# Mutating a nanobody against an HNH endonuclease

The target is an HNH endonuclease from Caudoviricetes, or possibly one domain of it.

Target sequence: MIEVWRTIAEFPMYEIEKTSKRIRNTHTKRILKPNKPHMYGLRKDFKYYMRSANILHADTFIRPHDDGSLWRTVPEFENYEMNEDGEVRHKRSLRKLFKMWYGNVDCVNFWRDGKTHTRSVSPLLRKIWSEEAA

Starting nanobody, numbered sequentially along the chain: QVQLVESGGGVVQPGRSLRLSCAASGFFRSILWMGWYRQAPGKQRELVARIFSDGNSTNYADSVKGRFTISRDNSKNTMYLQMNSLKPEDTAVYYCAALITDYGGLTKKYWGQGTQVTVSS

Predicted complex (target, then binder):
């Protein structure tokens, strides 16, 4: 079995394996032990962060390498992205936002600056995915 | 149940024109956009043109800009693709697609069965 290790962009001291999602130090190749199932303590700039291997894997192998990007940044809400199918997700967690049916339209809630911001899906989809948005 | 039905494909010589049609039928709440994708042998399916529910917002692949025009008839839930100045590179199976919200509020992409367009001497 051939292992595929790739550097984690947010934490360049570490690599993640494509299949097993194991994390190792880039330099020493030492495999890290998780703090909890799927959760790792990683260092960057002399600070300590808890991160999910599932999210780091998606950031490393799925999203950053989609050269024909299926997702575009949502204007005003730079931490979120929307695909052409009207799905919205947070860029880091890759968790899709729930849609709420309100006033005969689908809406999503964005979190920004400590507040919830509600937007209708159809106008947002049009803004992001029409040529006029480019 | 939602159905998309394409028509208008065929075999034509380079420089000629074809017009594709796609009609959406069935029970659904709304159509967010309709569009055409194409897939040539050995290549990935690509977006050719898309028109949004406002009837004015569109996308075109760079390779078809100025030659292809997408339009829709809102009263019939039908869209059209006028393909002018056809080139051999336009040879592909063309698929109608639509992003549709059903009565349960689920939004997903629906596909037609495809129609062959062949441009050759």
């Amino acid at each position: 079995m051939i292992e595929v290790w790739r550097t984690i962009a947010e934490f360049p001291m570490y690599e993640i394996e494509k299949t097993s999602k194991r994390i190792r130090n880039t330099h020493t190749k030492r495999i890290l032990k998780p703090n909890k199932p799927h959760m790792y303590g990683l260092r960057k700039d002399f600070k300590y962060y808890m991160r999910s291997a599932n999210i780091l894997h998606a950031d490393t192998f799925i999203r950053p390498h989609d050269d024909g990007s299926l997702w575009r940044t949502v204007p005003e809400f730079e931490n979120y992205e929307m695909n052409e199918d009207g799905e919205v997700r947070h860029k880091r967690s890759l968790r899709k936002l729930f849609k709420m049916w309100y006033g005969n339209v689908d809406c999503v809630n964005f979190w920004r600056d400590g507040k919830t911001h509600t937007r209708s899906v159809s106008p947002l989809l049009r803004k992001i995915w029409s040529e006029e948005a480019a | 149940q939602v159905q998309l039905v394409e028509s208008g494909g065929g075999v034509v010589q380079p420089g000629r024109s074809l017009r594709l049609s796609c009609a959406a039928s069935g029970f659904f709440r709304s159509i967010l956009w309709m569009g055409w994708y194409r897939q040539a042998p050995g290549k990935q399916r690509e977006l050719v043109a898309r028109i949004f529910s406002d009837g004015n917002s569109t996308n075109y692949a760079d390779s078809v800009k100025g030659r292809f025009t997408i339009s829709r008839d809102n009263s019939k839930n039908t869209m059209y693709l006028q393909m002018n100045s056809l080139k051999p590179e336009d040879t592909a199976v063309y698929y109608c697609a639509a992003l549709i919200t059903d009565y349960g509020g689920l939004t997903k992409k629906y596909w037609g069965q495809g129609t062959q367009v062949t441009v050759s001497s």

Nothing here is measured in an assay: all structures and effects on binding are computed predictions.

## Trial 1: T107E

The T107E mutation in the binder's CDR3 leaves predicted affinity about the same. Thr107 hydrogen-bonds to target Asp106, whereas glutamate forms a salt bridge with target Lys99 but lies close to the negative charge of that aspartate. Binder Ser53 also gains a hydrogen bond to target Ser122. Attraction and repulsion may roughly cancel, and the starting nanobody remains the working design.

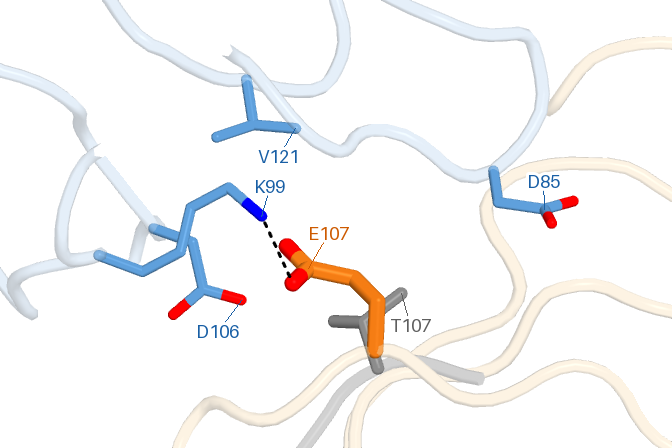
T107E with target Asp85, Lys99, Asp106 and Val121; close-ups show the old side chain in gray, the new one in orange and target residues in blue. Dashes in these pictures mark polar contacts in a single prediction; the text goes by what most predictions agree on, which may be fewer bonds.

## Trial 2: L99K

L99K, also in CDR3, is predicted to be harmful. Binder Leu99 rests against target Asp85. A lysine might seem a natural partner for that acid, but the model cannot place the variant reliably, so its contacts are unknown. The position may need nonpolar packing more than an opposite charge, and leucine stays.

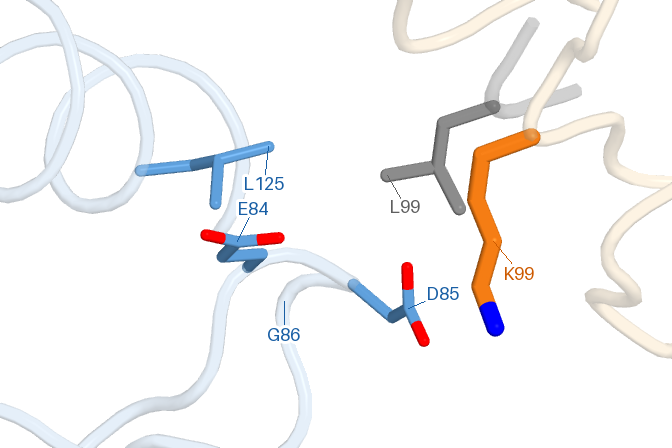
L99K with target Glu84, Asp85, Gly86 and Leu125.

## Trial 3: R29P

In CDR1, R29P comes out about level with the working design in the prediction. Arg29 lies against target Trp101, and proline keeps that contact while also touching target Asn104. Binder Thr101 gains packing with the same tryptophan and a hydrogen bond to target Asp106, and the backbone of binder Tyr103 hydrogen-bonds to the tryptophan. Binder Asn59, however, loses its packing against target Glu131. The added contacts bring no clear advantage, and the mutation is not kept.

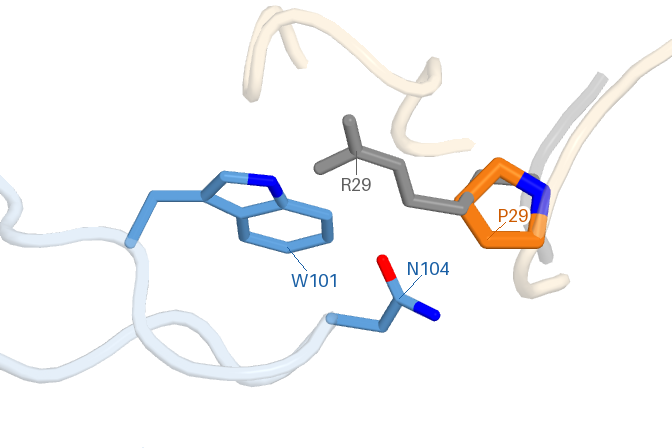
R29P with target Trp101 and Asn104.

## Trial 4: W33L

The CDR1 mutation W33L gives a poorer predicted binder. Trp33 hydrogen-bonds to the backbone of target Glu84 and packs against Leu125 in a target helix. The variant has no dependable modelled pose, but leucine lacks both the NH donor and the broad ring of tryptophan, which could explain the loss. Trp33 is retained.

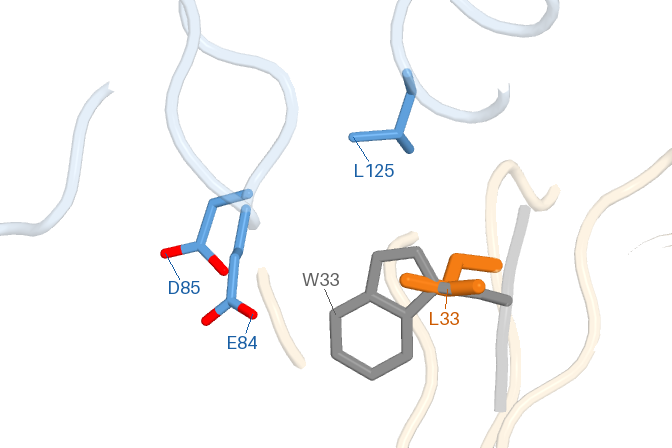
W33L with target Glu84, Asp85 and Leu125.

## Trial 5: R29K

R29K is predicted to be harmless, with no clear gain. Lysine preserves the positive charge and the contact with target Trp101, and it also reaches target Asn104. Its chain of methylene groups can probably lie against the ring much as arginine's does. The working design is unchanged.

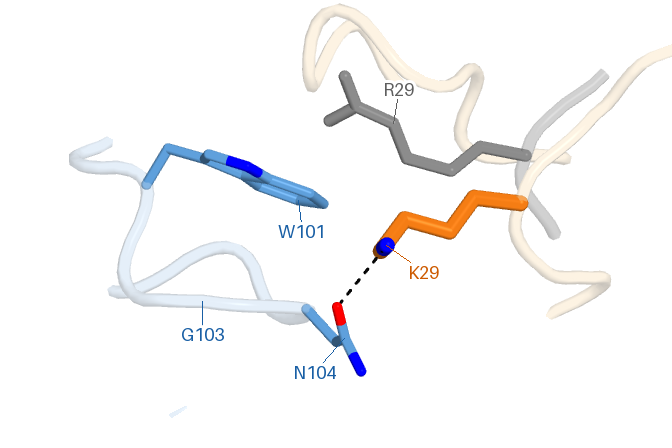
R29K with target Trp101, Gly103 and Asn104.

## Trial 6: R50W

Predicted affinity is lower with R50W in CDR2. Binder Arg50 forms a salt bridge with Glu84 in a target loop, a pairing that neutral tryptophan cannot make. The missing charge is a plausible cause, although the variant's placement is too uncertain to show what the ring does. Arginine stays.

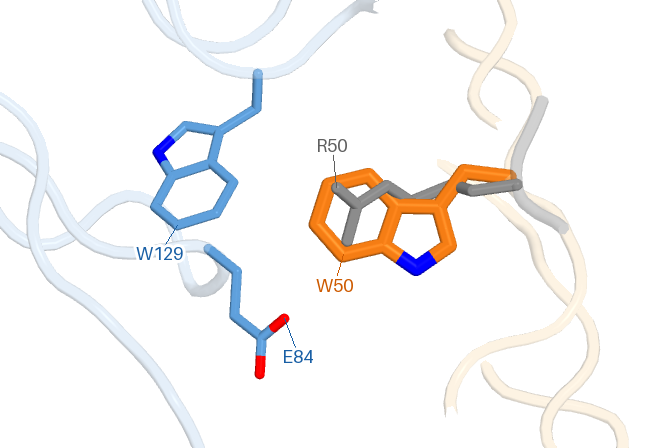
R50W with target Glu84 and Trp129.

## Trial 7: R29L

R29L makes little difference to predicted affinity. Leucine takes over the packing against target Trp101 and adds target Asn104, suggesting that this position needs no charge. Elsewhere, target Glu131 loses its packing with binder Asn59 and its hydrogen bond to the backbone of binder Tyr60, at no evident net cost. The mutation is set aside.

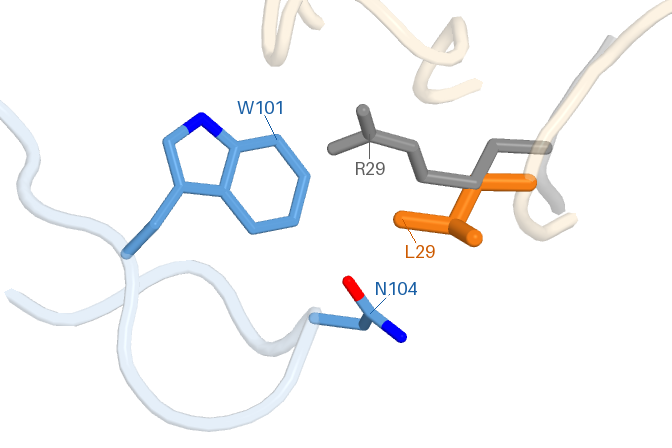
R29L with target Trp101 and Asn104.

## Trial 8: R29F

With R29F, the design is neither a better nor a poorer predicted binder. Phenylalanine touches target Trp101, as arginine does, along with target Asn104. Binder Thr101 gains packing against that tryptophan, while binder Asn59 loses its hydrogen bond to the backbone of target Trp129. An aromatic ring seems to serve no better here than proline, lysine or leucine, so Arg29 remains.

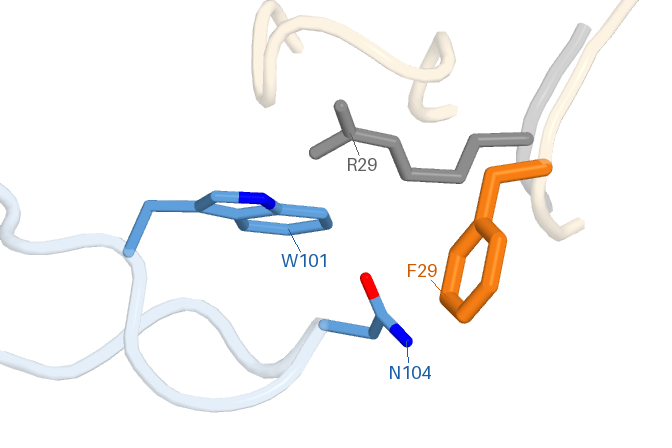
R29F with target Trp101 and Asn104.

## Trial 9: N59R

The CDR2 mutation N59R is predicted to be roughly neutral. Asn59 hydrogen-bonds to the backbone of target Trp129 and sits against target Ser130 and Glu131. Arginine gives up these contacts and approaches the like charge of target Arg72, and binder Lys109 loses its salt bridge to target Glu84. These changes look unfavorable and do not explain the even result. Asparagine is kept.

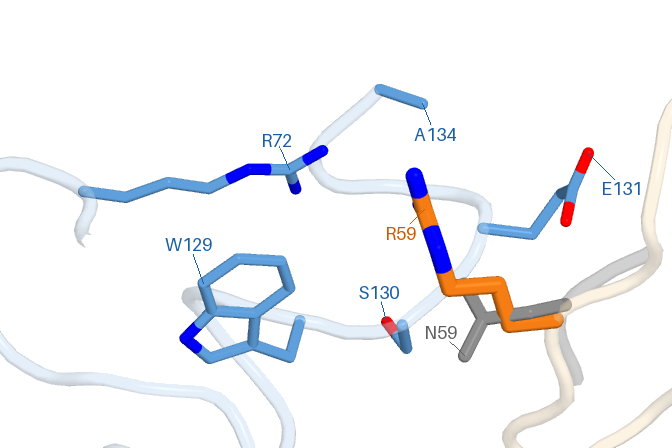
N59R with target Arg72, Trp129, Ser130 and Glu131.

## Trial 10: T107S

Predicted affinity holds about steady with T107S. Serine loses threonine's hydrogen bond to target Asp106 and only grazes target Asp85 and Lys99, while binder Ser53 gains a hydrogen bond to target Ser122. Either the lost bond matters little or the new one may offset it. Thr107 stays in the working design.

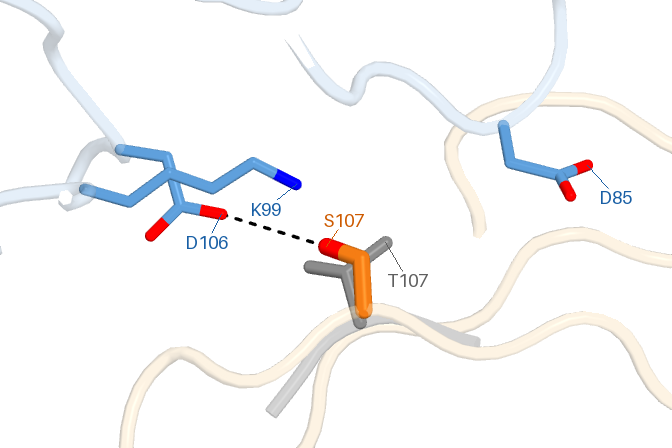
T107S with target Asp85, Lys99 and Asp106.

## Trial 11: R50S

R50S is predicted to diminish binding greatly. Serine has neither the charge nor the reach to reproduce arginine's salt bridge with target Glu84, and the model finds no reliable arrangement for the complex. Since both a small and a bulky neutral residue fall behind, size alone is unlikely to be the cause. The mutation is rejected.

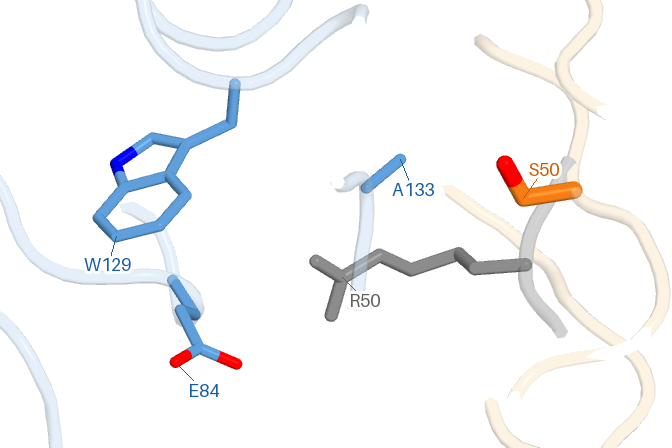
R50S with target Glu84, Trp129 and Ala133.

## Trial 12: T101S

T101S, in CDR3, comes out ahead in the prediction. Binder Thr101 makes only glancing contact with Asp106 on a target strand, whereas serine hydrogen-bonds to it. Removing the methyl group may let the hydroxyl turn toward the carboxylate. Binder Ser53 also gains a hydrogen bond to target Ser122, but that bond appears with T107E and T107S without a net benefit. T101S enters the working design.

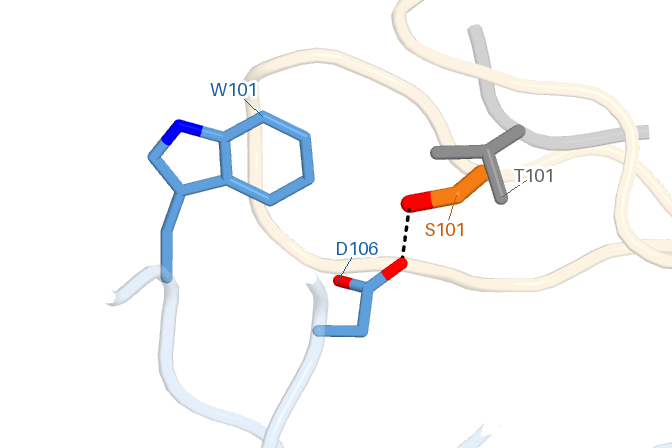
Binder mutation T101S with target Trp101 and Asp106.

## Trial 13: S53D

Adding S53D in CDR2 is predicted to boost binding. Aspartate preserves serine's hydrogen bond to target Ser122 and adds a salt bridge with target Arg126. Binder Lys109 also gains packing against target Asp85. A carboxylate probably suits this helix because it can accept a hydrogen bond from the serine while pairing with the arginine a turn away. S53D is carried forward with T101S.

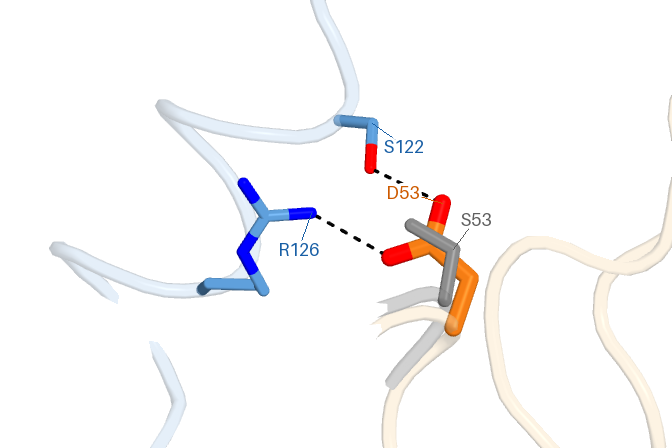
S53D with target Ser122 and Arg126.

## Trial 14: S57Y

S57Y, in CDR2, comes out behind the updated working design in the prediction. Ser57 lightly brushes target Arg126 and Ser130. Tyrosine packs against both, but binder Asp54 loses its salt bridge to that arginine. The ring may disturb a charge pair worth more than the added packing, and serine is retained.

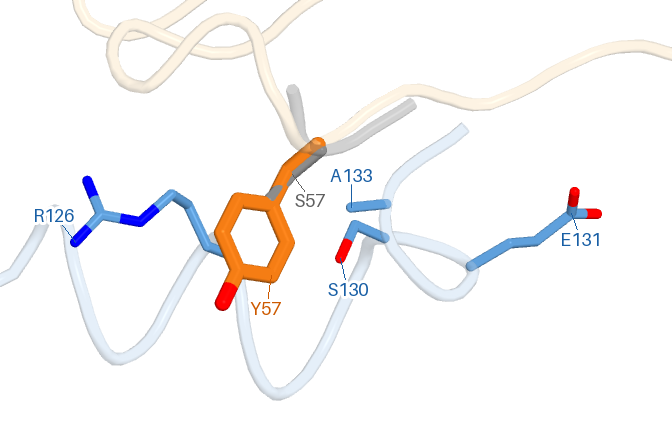
S57Y with target Arg126, Ser130, Glu131 and Ala133.

## Trial 15: L106D

Predicted affinity is higher with L106D in the binder's CDR3. Neither leucine nor aspartate makes a persistent contact with the target, so direct contacts do not explain the gain. Neighboring binder Thr107 acquires a hydrogen bond to the backbone of target Asp85, which may reflect a shift in the loop. L106D joins the working design.

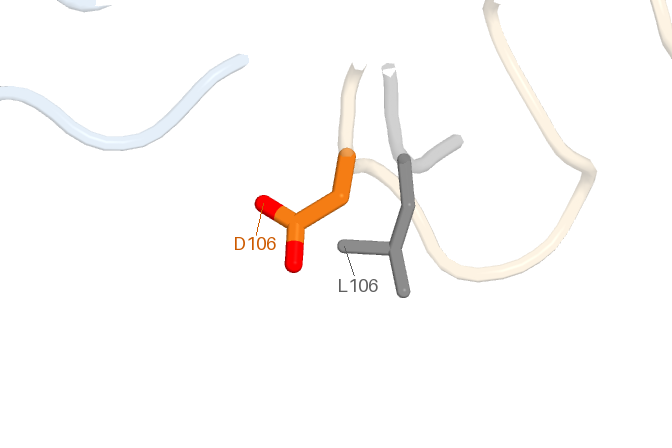
L106D, with no target residue near enough to be drawn.

## Trial 16: R50Y

R50Y yields a far poorer predicted binder. Tyrosine hydrogen-bonds to target Glu84 and to the backbone of target Trp129, and the backbone of binder Tyr60 gains a hydrogen bond to target Glu131. Yet Glu84 loses its salt bridges with both binder Arg50 and binder Lys109. As with tryptophan and serine, the likely problem is the missing positive charge, for which hydrogen bonds appear a poor substitute. Arg50 stays.

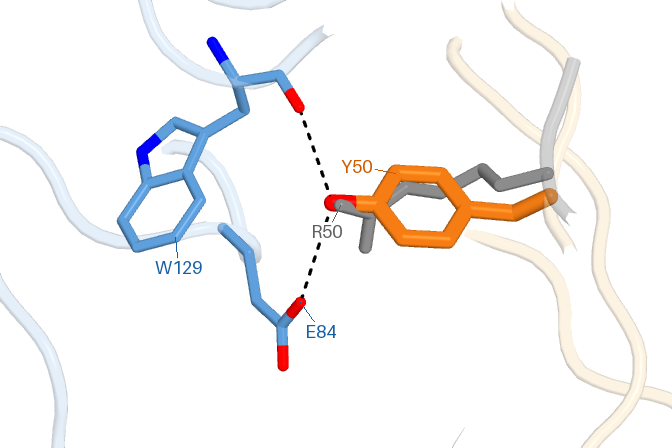
R50Y with target Glu84 and Trp129.

## The final design and what the target favors

The best design carries S53D, T101S and L106D. It is a far better predicted binder than the starting nanobody, and its interface is modelled with moderate confidence.

Final sequence: QVQLVESGGGVVQPGRSLRLSCAASGFFRSILWMGWYRQAPGKQRELVARIFDDGNSTNYADSVKGRFTISRDNSKNTMYLQMNSLKPEDTAVYYCAALISDYGGDTKKYWGQGTQVTVSS

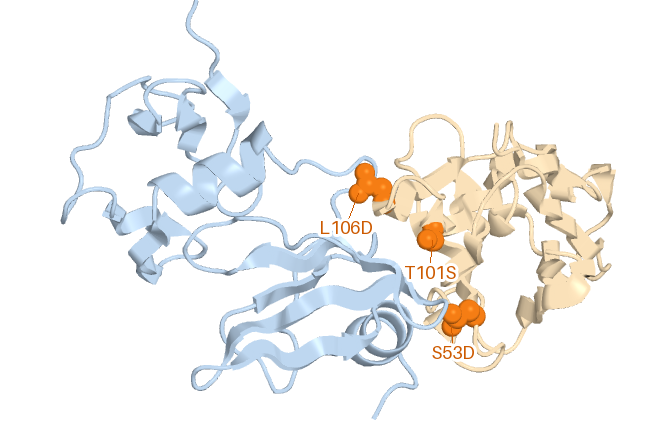
The whole final complex, with the target in pale blue, the binder in pale orange and the side chains changed by S53D, T101S and L106D as orange spheres.

The predictions favor a binder that matches the target's charges patch by patch. The target's acidic loop calls for positive side chains, with binder Arg50 pairing with Glu84 and binder Lys109 with both Glu84 and Asp85. Target Arg126 calls for acids, supplied by binder Asp53 and Asp54. Binder Leu32 and Phe52 provide nonpolar packing against the same helix, while binder Thr58, Asn59 and Lys65 meet target Glu131. Of this latter group of five, only Asn59 is varied, and it tolerates arginine.

Elsewhere on the binder, the predictions favor tryptophan at 33, leucine at 99, a small hydroxyl side chain at 101 facing target Asp106, and aspartate at 106, whose benefit seems indirect. Positions 29 and 107 accept every replacement tried. The changes to avoid, by these predictions, are removing the charge at 50, shrinking Trp33 to leucine, putting lysine at 99 and placing a bulky tyrosine at 57.